Side-chain changes in a minibinder against a Vibrio molecular chaperone

The starting design was a 67-residue minibinder whose first strand lay along a strand of its target, a molecular chaperone from Vibrio. All structures were modelled, so every effect on binding should be read as a prediction rather than a measurement.

Starting design: NNSDIKGHIYVVIPLYKKDGKIEIVRVFLDIDKNPEQKVLKKPDKLSEEGKKKAEEALEKLREVLKQ

Target: MKMKLKLMTAMSALLVSVSTQAMSINDLMLVNSEALEGKAGIFTLSNSDDITYFLKTSVSKIEVRNNQIIKTPYTRDNLQQWDIALKPSKLVVEPRMIKELMVEEICGSRCGDDRDRVYQINIEPVAYERENEKQSKVNMMFGFAPYYVIPAKTSHVEYQLDYDGKNLRVNNTGNTIINLIIDQCQGKTTEELKALQEDKYKRCRITYSVIAGRDRQLLLPPELRKSNLEVIILNHDETVREERTVRSR

Binder residues H8, Y10 and V12 formed backbone hydrogen bonds with target A145, G143 and M141, while the intervening I9 and V11 faced hydrophobic side chains. In the binder's N-terminal loop, D4 paired with target R214 and R216. Below, target residues are marked as such, and all others belong to the binder.

The first step was S3N/I5M/I9M/Y10K. S3 had grazed the target, I5 had rested against target M29, Y147 and I211, and I9 against target L28, F142 and F144. Y10 had hydrogen-bonded to target N122 and E124. Predicted affinity fell sharply, and no reliable pose emerged. Disturbing several fitted side chains together probably cost too much, though none could be blamed alone.

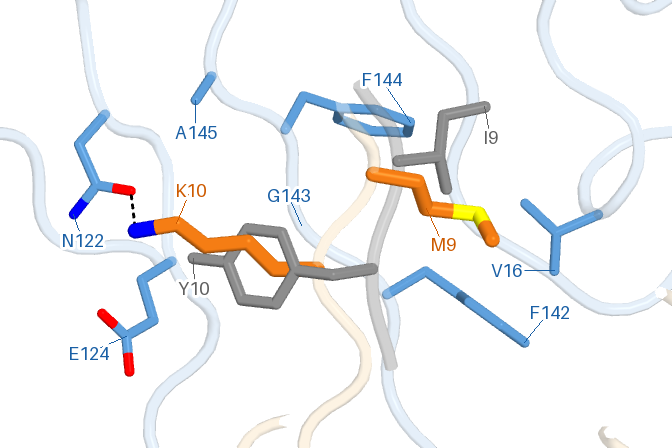
Y10K and I9M near target N122, E124, F142 and F144, with old side chains gray, new ones orange and target residues blue. These views use one predicted model apiece and draw its polar contacts as dashes; some don't hold up in repeat predictions, and the text doesn't count them.

N1S/S3T/V64I altered the margins, where N1 had no lasting partner and S3 and V64 made only glancing contact. The changes were predicted to be harmless but brought no gain. The S1 backbone bonded to target R216, while I64 lost touch with target F142. The starting design remained the running best.

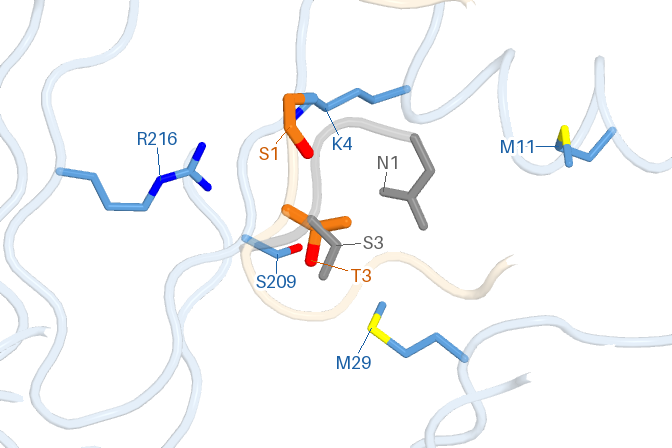
S3T and N1S near target M29, S209 and R216.

N1M/D19N/V64L replaced two unengaged loop residues and the valine that brushed target F142. Predicted affinity stayed about level. M1 also bonded to target R216 through its backbone, an interaction that presumably needed no particular side chain.

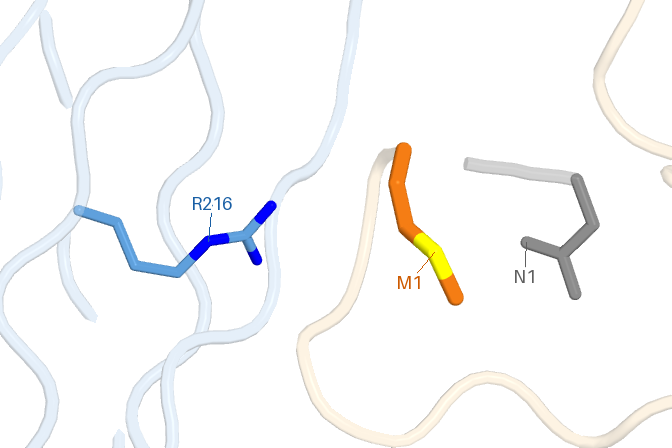
N1M beside target R216, with the old binder overlaid on the new pose.

D4N/I5L/K6E/R26K changed the arginine-paired aspartate, its hydrophobic neighbour, a lysine skimming target Y147, and an arginine salt-bridged to target E124. The variant came out roughly even in the prediction. The binder shifted, E6 took over the salt bridges to target R214 and R216, and K26 kept the one to target E124. The new acid probably compensated for the lost one.

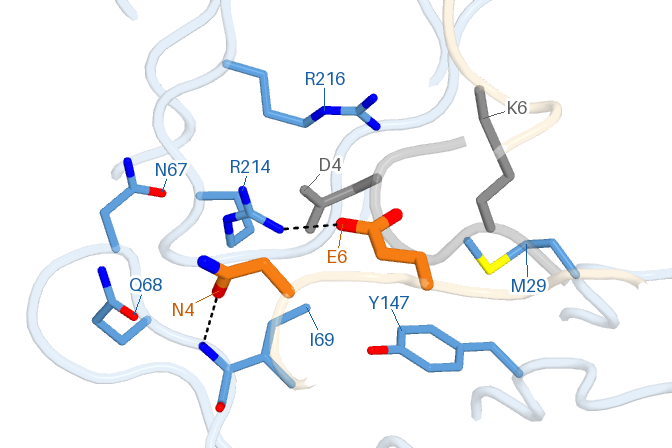
D4N and K6E near target I69, Y147, R214 and R216, with the old binder overlaid on the new pose.

I9R/Y10D/Y16R put charges along the first strand, replacing the hydrophobic I9, the Y10 bonded to target N122 and E124, and a tyrosine bonded to the backbone of target Y128. The modelled interaction was about as strong as before. In a shifted pose, R9 lay against target F144, D10 kept the backbone pairing, and R16 formed a salt bridge with target E129. New contacts may have offset the loss of the tyrosines.

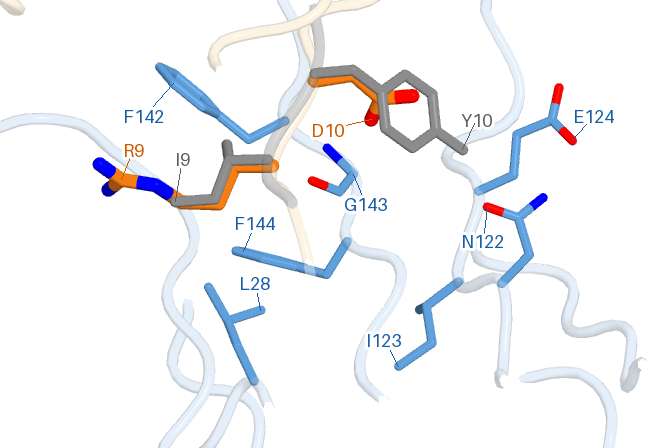
Y10D and I9R near target E124, G143 and F144.

In I9T/V11P/E48P/A54S, both strand residues had touched target F142, whereas the two in the second helix had no steady partners. This design was predicted to bind worse and could not be placed with confidence. V11P was a likely culprit, since proline lacks an amide hydrogen and fits poorly within a paired strand.

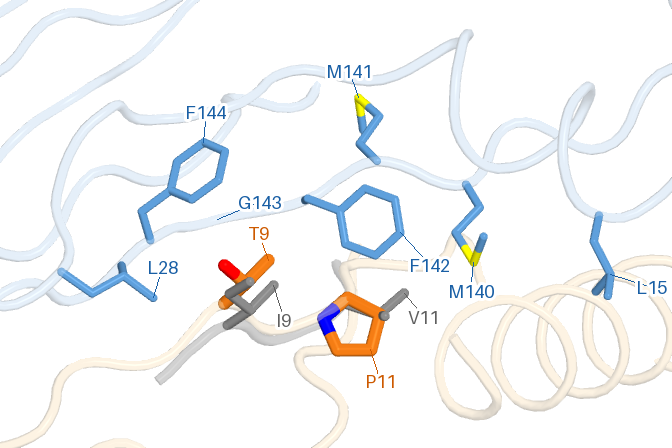
I9T and V11P near target L28, M140, F142 and F144.

N2L/D4L/K6M/V12Y replaced the lightly engaged N2 and K6, the salt-bridging D4, and V12, which had sat against target E124 and P125. It came out far behind in the prediction, with no dependable pose. The loop now offered the target arginines no acid, and tyrosine may have been too bulky at position 12.

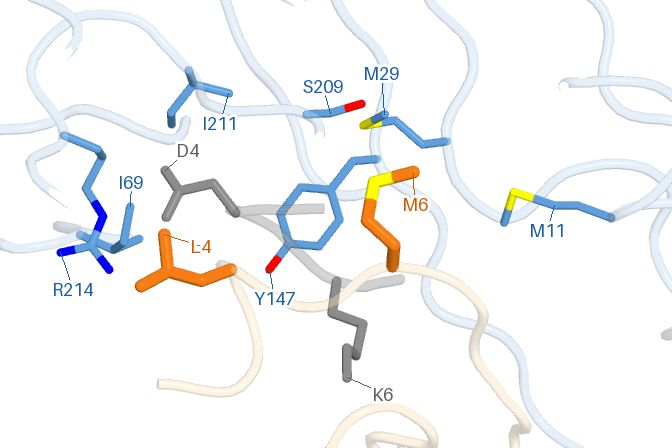
D4L and K6M near target Y147, I211 and R214, with the variant overlaid on the earlier pose.

D4E/I5V/P14W lengthened the acid facing target R214 and R216, shortened its neighbour, and enlarged a residue resting on target A127 and M141. The combination was predicted to be harmful, and its placement was uncertain. Keeping the charge was not enough, perhaps because these sites also constrained size.

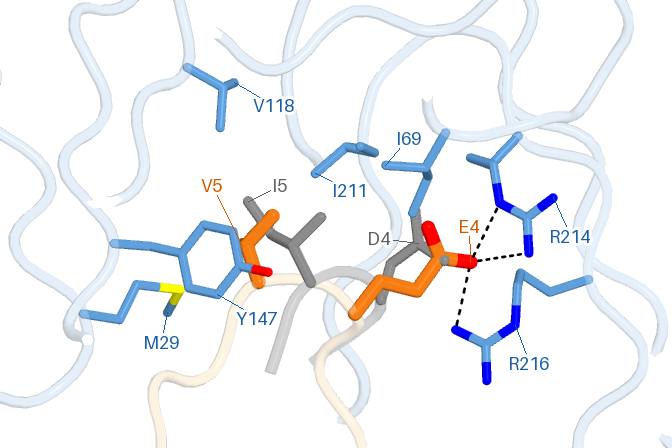
D4E and I5V near target M29, Y147, R214 and R216.

Next came I9T/I13L/K17G/K53L. I9 had touched target L28, F142 and F144, I13 had grazed target N139, and neither lysine had a steady contact. Predicted affinity rose greatly, and this became the running best. T9 retained only target F144, but L13 reached target M140 and L53 settled against target Q135, K137 and V138. E56 and A57 also met target V138, and L61 met target M140. Removing a positive charge near target K137 may have let the second helix approach, although no change was tested alone.

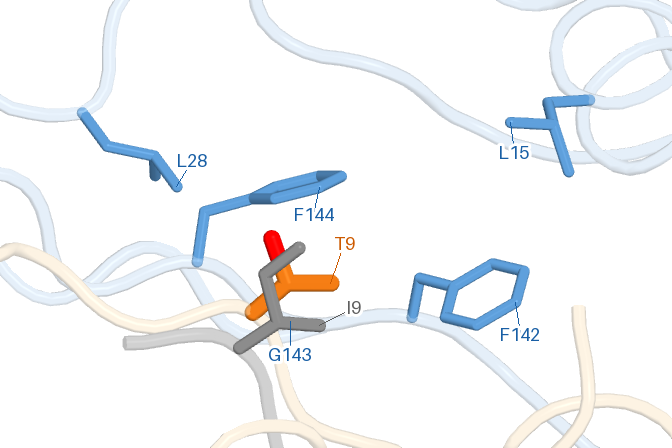
I9T near target L28, F142 and F144.

On that background, I5F/T9L/Y10S/V12A enlarged the residue nestled among target M29, Y147, I177 and I211, and altered three that touched target F144, E124 or P125. The modelled interaction got much weaker, leaving no trustworthy pose. Phenylalanine may have crowded its site while serine and alanine left the strand underpacked.

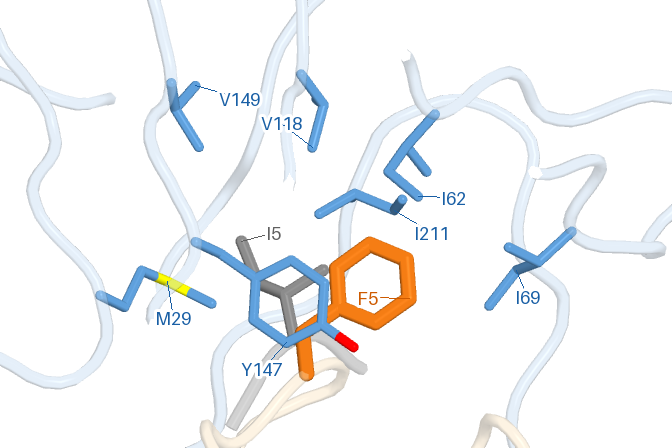
I5F near target M29, V118, Y147 and I211.

Y16F/I22G/L29M/E56R changed residues that had contacted target Q135, E129, F142 (faintly) and V138, respectively. The variant was predicted to bind far worse. F16 lay along target A127 to E129, but the other three disengaged, L61 left target M140, and Y10 lost its hydrogen bond to target E124. An arginine near target K137 may have loosened the helix, and glycine may have weakened the second strand.

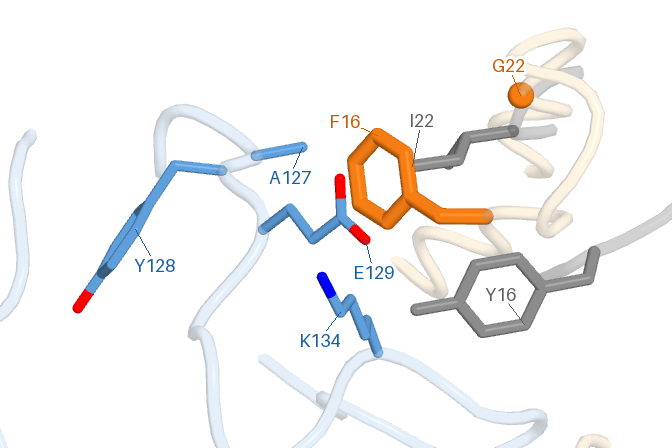
Y16F and I22G near target A127, Y128 and E129, with the old binder overlaid on the new pose.

In D4L/R26N/E56L/K60R, D4 and R26 had supplied salt bridges, while E56 and K60 had leaned on target V138 and M140. Predicted affinity dropped steeply, and the model found no convincing arrangement. Losing the charged partners of target R214, R216 and E124 together was a plausible cause.

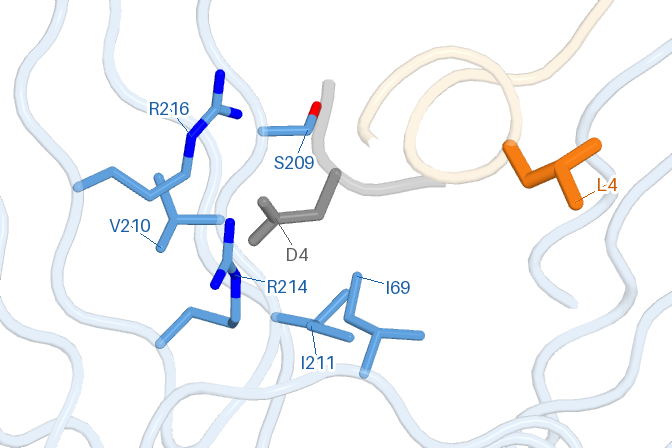
D4L near target I211, R214 and R216, with the variant overlaid on the earlier pose.

V11T/L13G/E49V altered two residues covering target M140, with V11 also on target F142, and one touching target Q135. The set was predicted to be very harmful, and the pose was unresolved. A polar threonine and a glycine probably left this hydrophobic patch poorly covered.

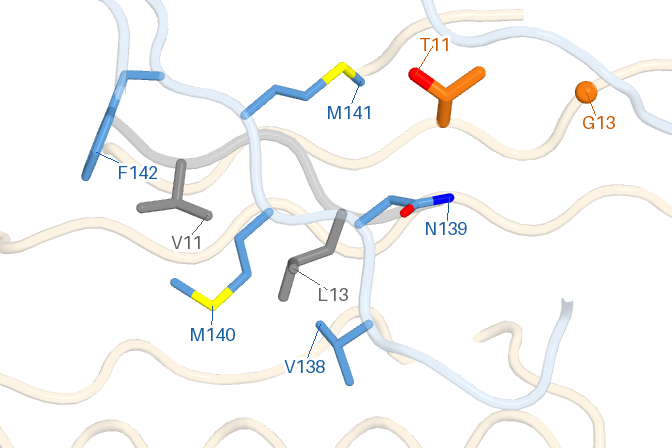
V11T and L13G near target M140 and F142, with the variant overlaid on the earlier pose.

Y16L/E49D/L53Q changed three neighbours of target Q135, of which L53 also touched target K137 and V138. Predicted binding was essentially unchanged, and the changes were not kept. L16 and D49 made no steady contact, while Q53 held on to target V138. Neither contact with target Q135 nor leucine at position 53 therefore seemed essential.

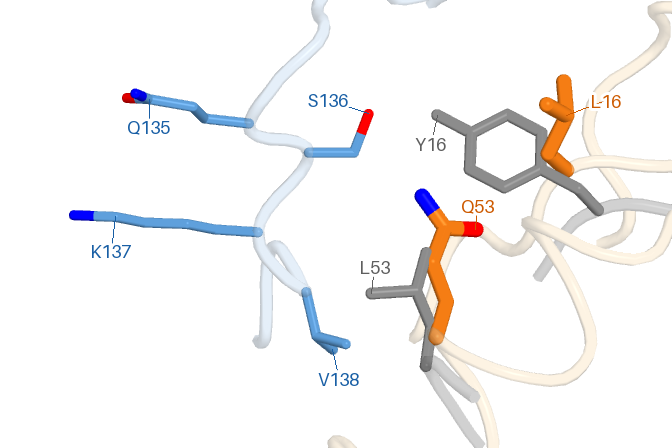
L53Q and Y16L near target Q135, K137 and V138.

L13I/P43V/E48P restored isoleucine at a site resting on target M140 and changed two helix residues without steady target contacts. It came out far ahead in the prediction and became the running best. I13 only skimmed the target and V43 and P48 stayed clear of it, but V12 gained packing against target M141, and Y16 and E49 against target K137. The changed residues' own contacts did not explain the gain; a subtle adjustment of the helices was one possibility.

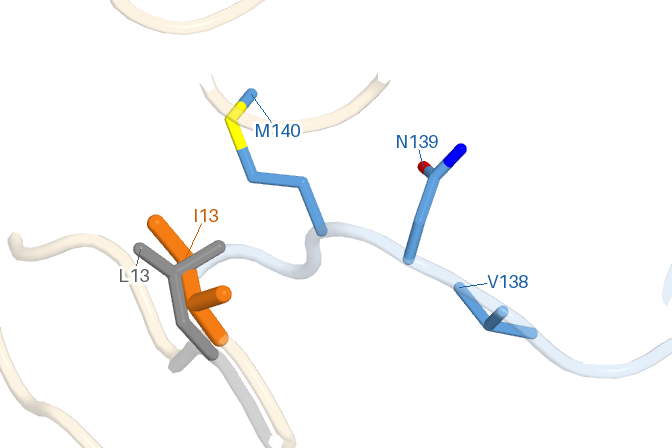
L13I near target V138, N139 and M140.

N1M/I13V/V64L replaced an asparagine now hydrogen-bonded to target R216, the lightly engaged I13, and a valine now seated on target F142. The modelled interaction got weaker. L64 still reached target F142, but M1 and V13 had no steady partners, N2 left target I206, and Y16 left target K137. N1M and V64L had been tolerated earlier, so the terminus may have come to matter more, or shortening residue 13 was costly.

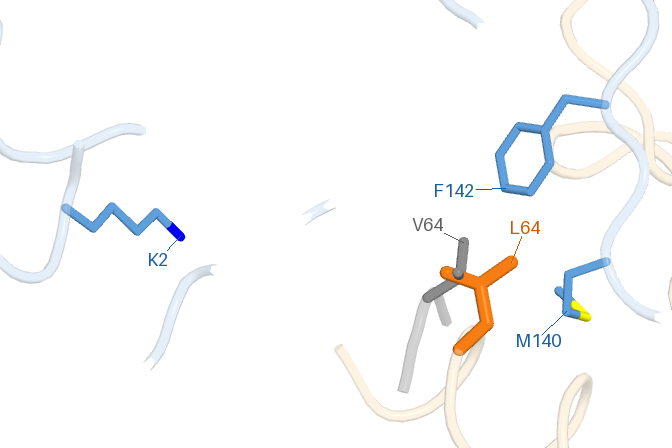
V64L near target M140 and F142.

The best design overall came from the fifteenth step. It carried I9T/K17G/P43V/E48P/K53L and was predicted to bind far better than the start, with a confidently modelled interface.

Final design: NNSDIKGHTYVVIPLYGKDGKIEIVRVFLDIDKNPEQKVLKKVDKLSPEGKKLAEEALEKLREVLKQ

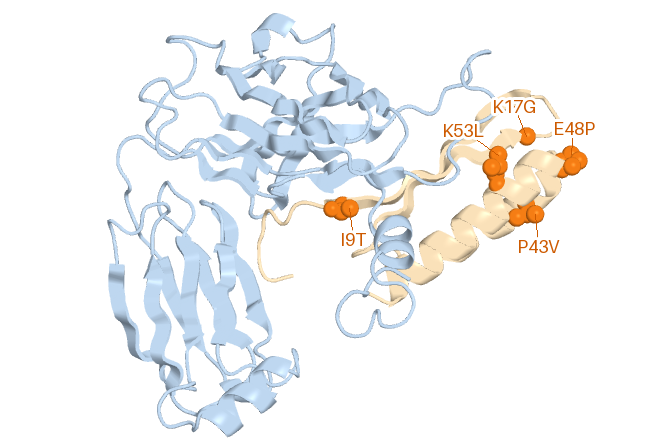
The final complex, with the target pale blue, the binder pale orange and side chains that differ from the start as orange spheres.

Taken together, the predictions favored a strand paired with target M141 to A145 through binder positions 8, 10 and 12. The best design kept tyrosine at 10 for target N122 and E124, valines at 11 and 12, and a branched hydrophobic residue at 13, whereas position 9 accepted polar side chains. The predictions also favored a loop acid facing target R214 and R216, a medium aliphatic residue at 5, and a positive charge at 26 for target E124. The higher-ranked designs laid the second helix along target K137 to M140, with an uncharged residue at 53 and glutamate at 56. Although changes were always made in groups, the predictions argued against removing the loop acid without replacement, placing bulky aromatics at 5, 12 or 14, and putting proline, glycine or a polar residue into the hydrophobic stretch from 11 to 13.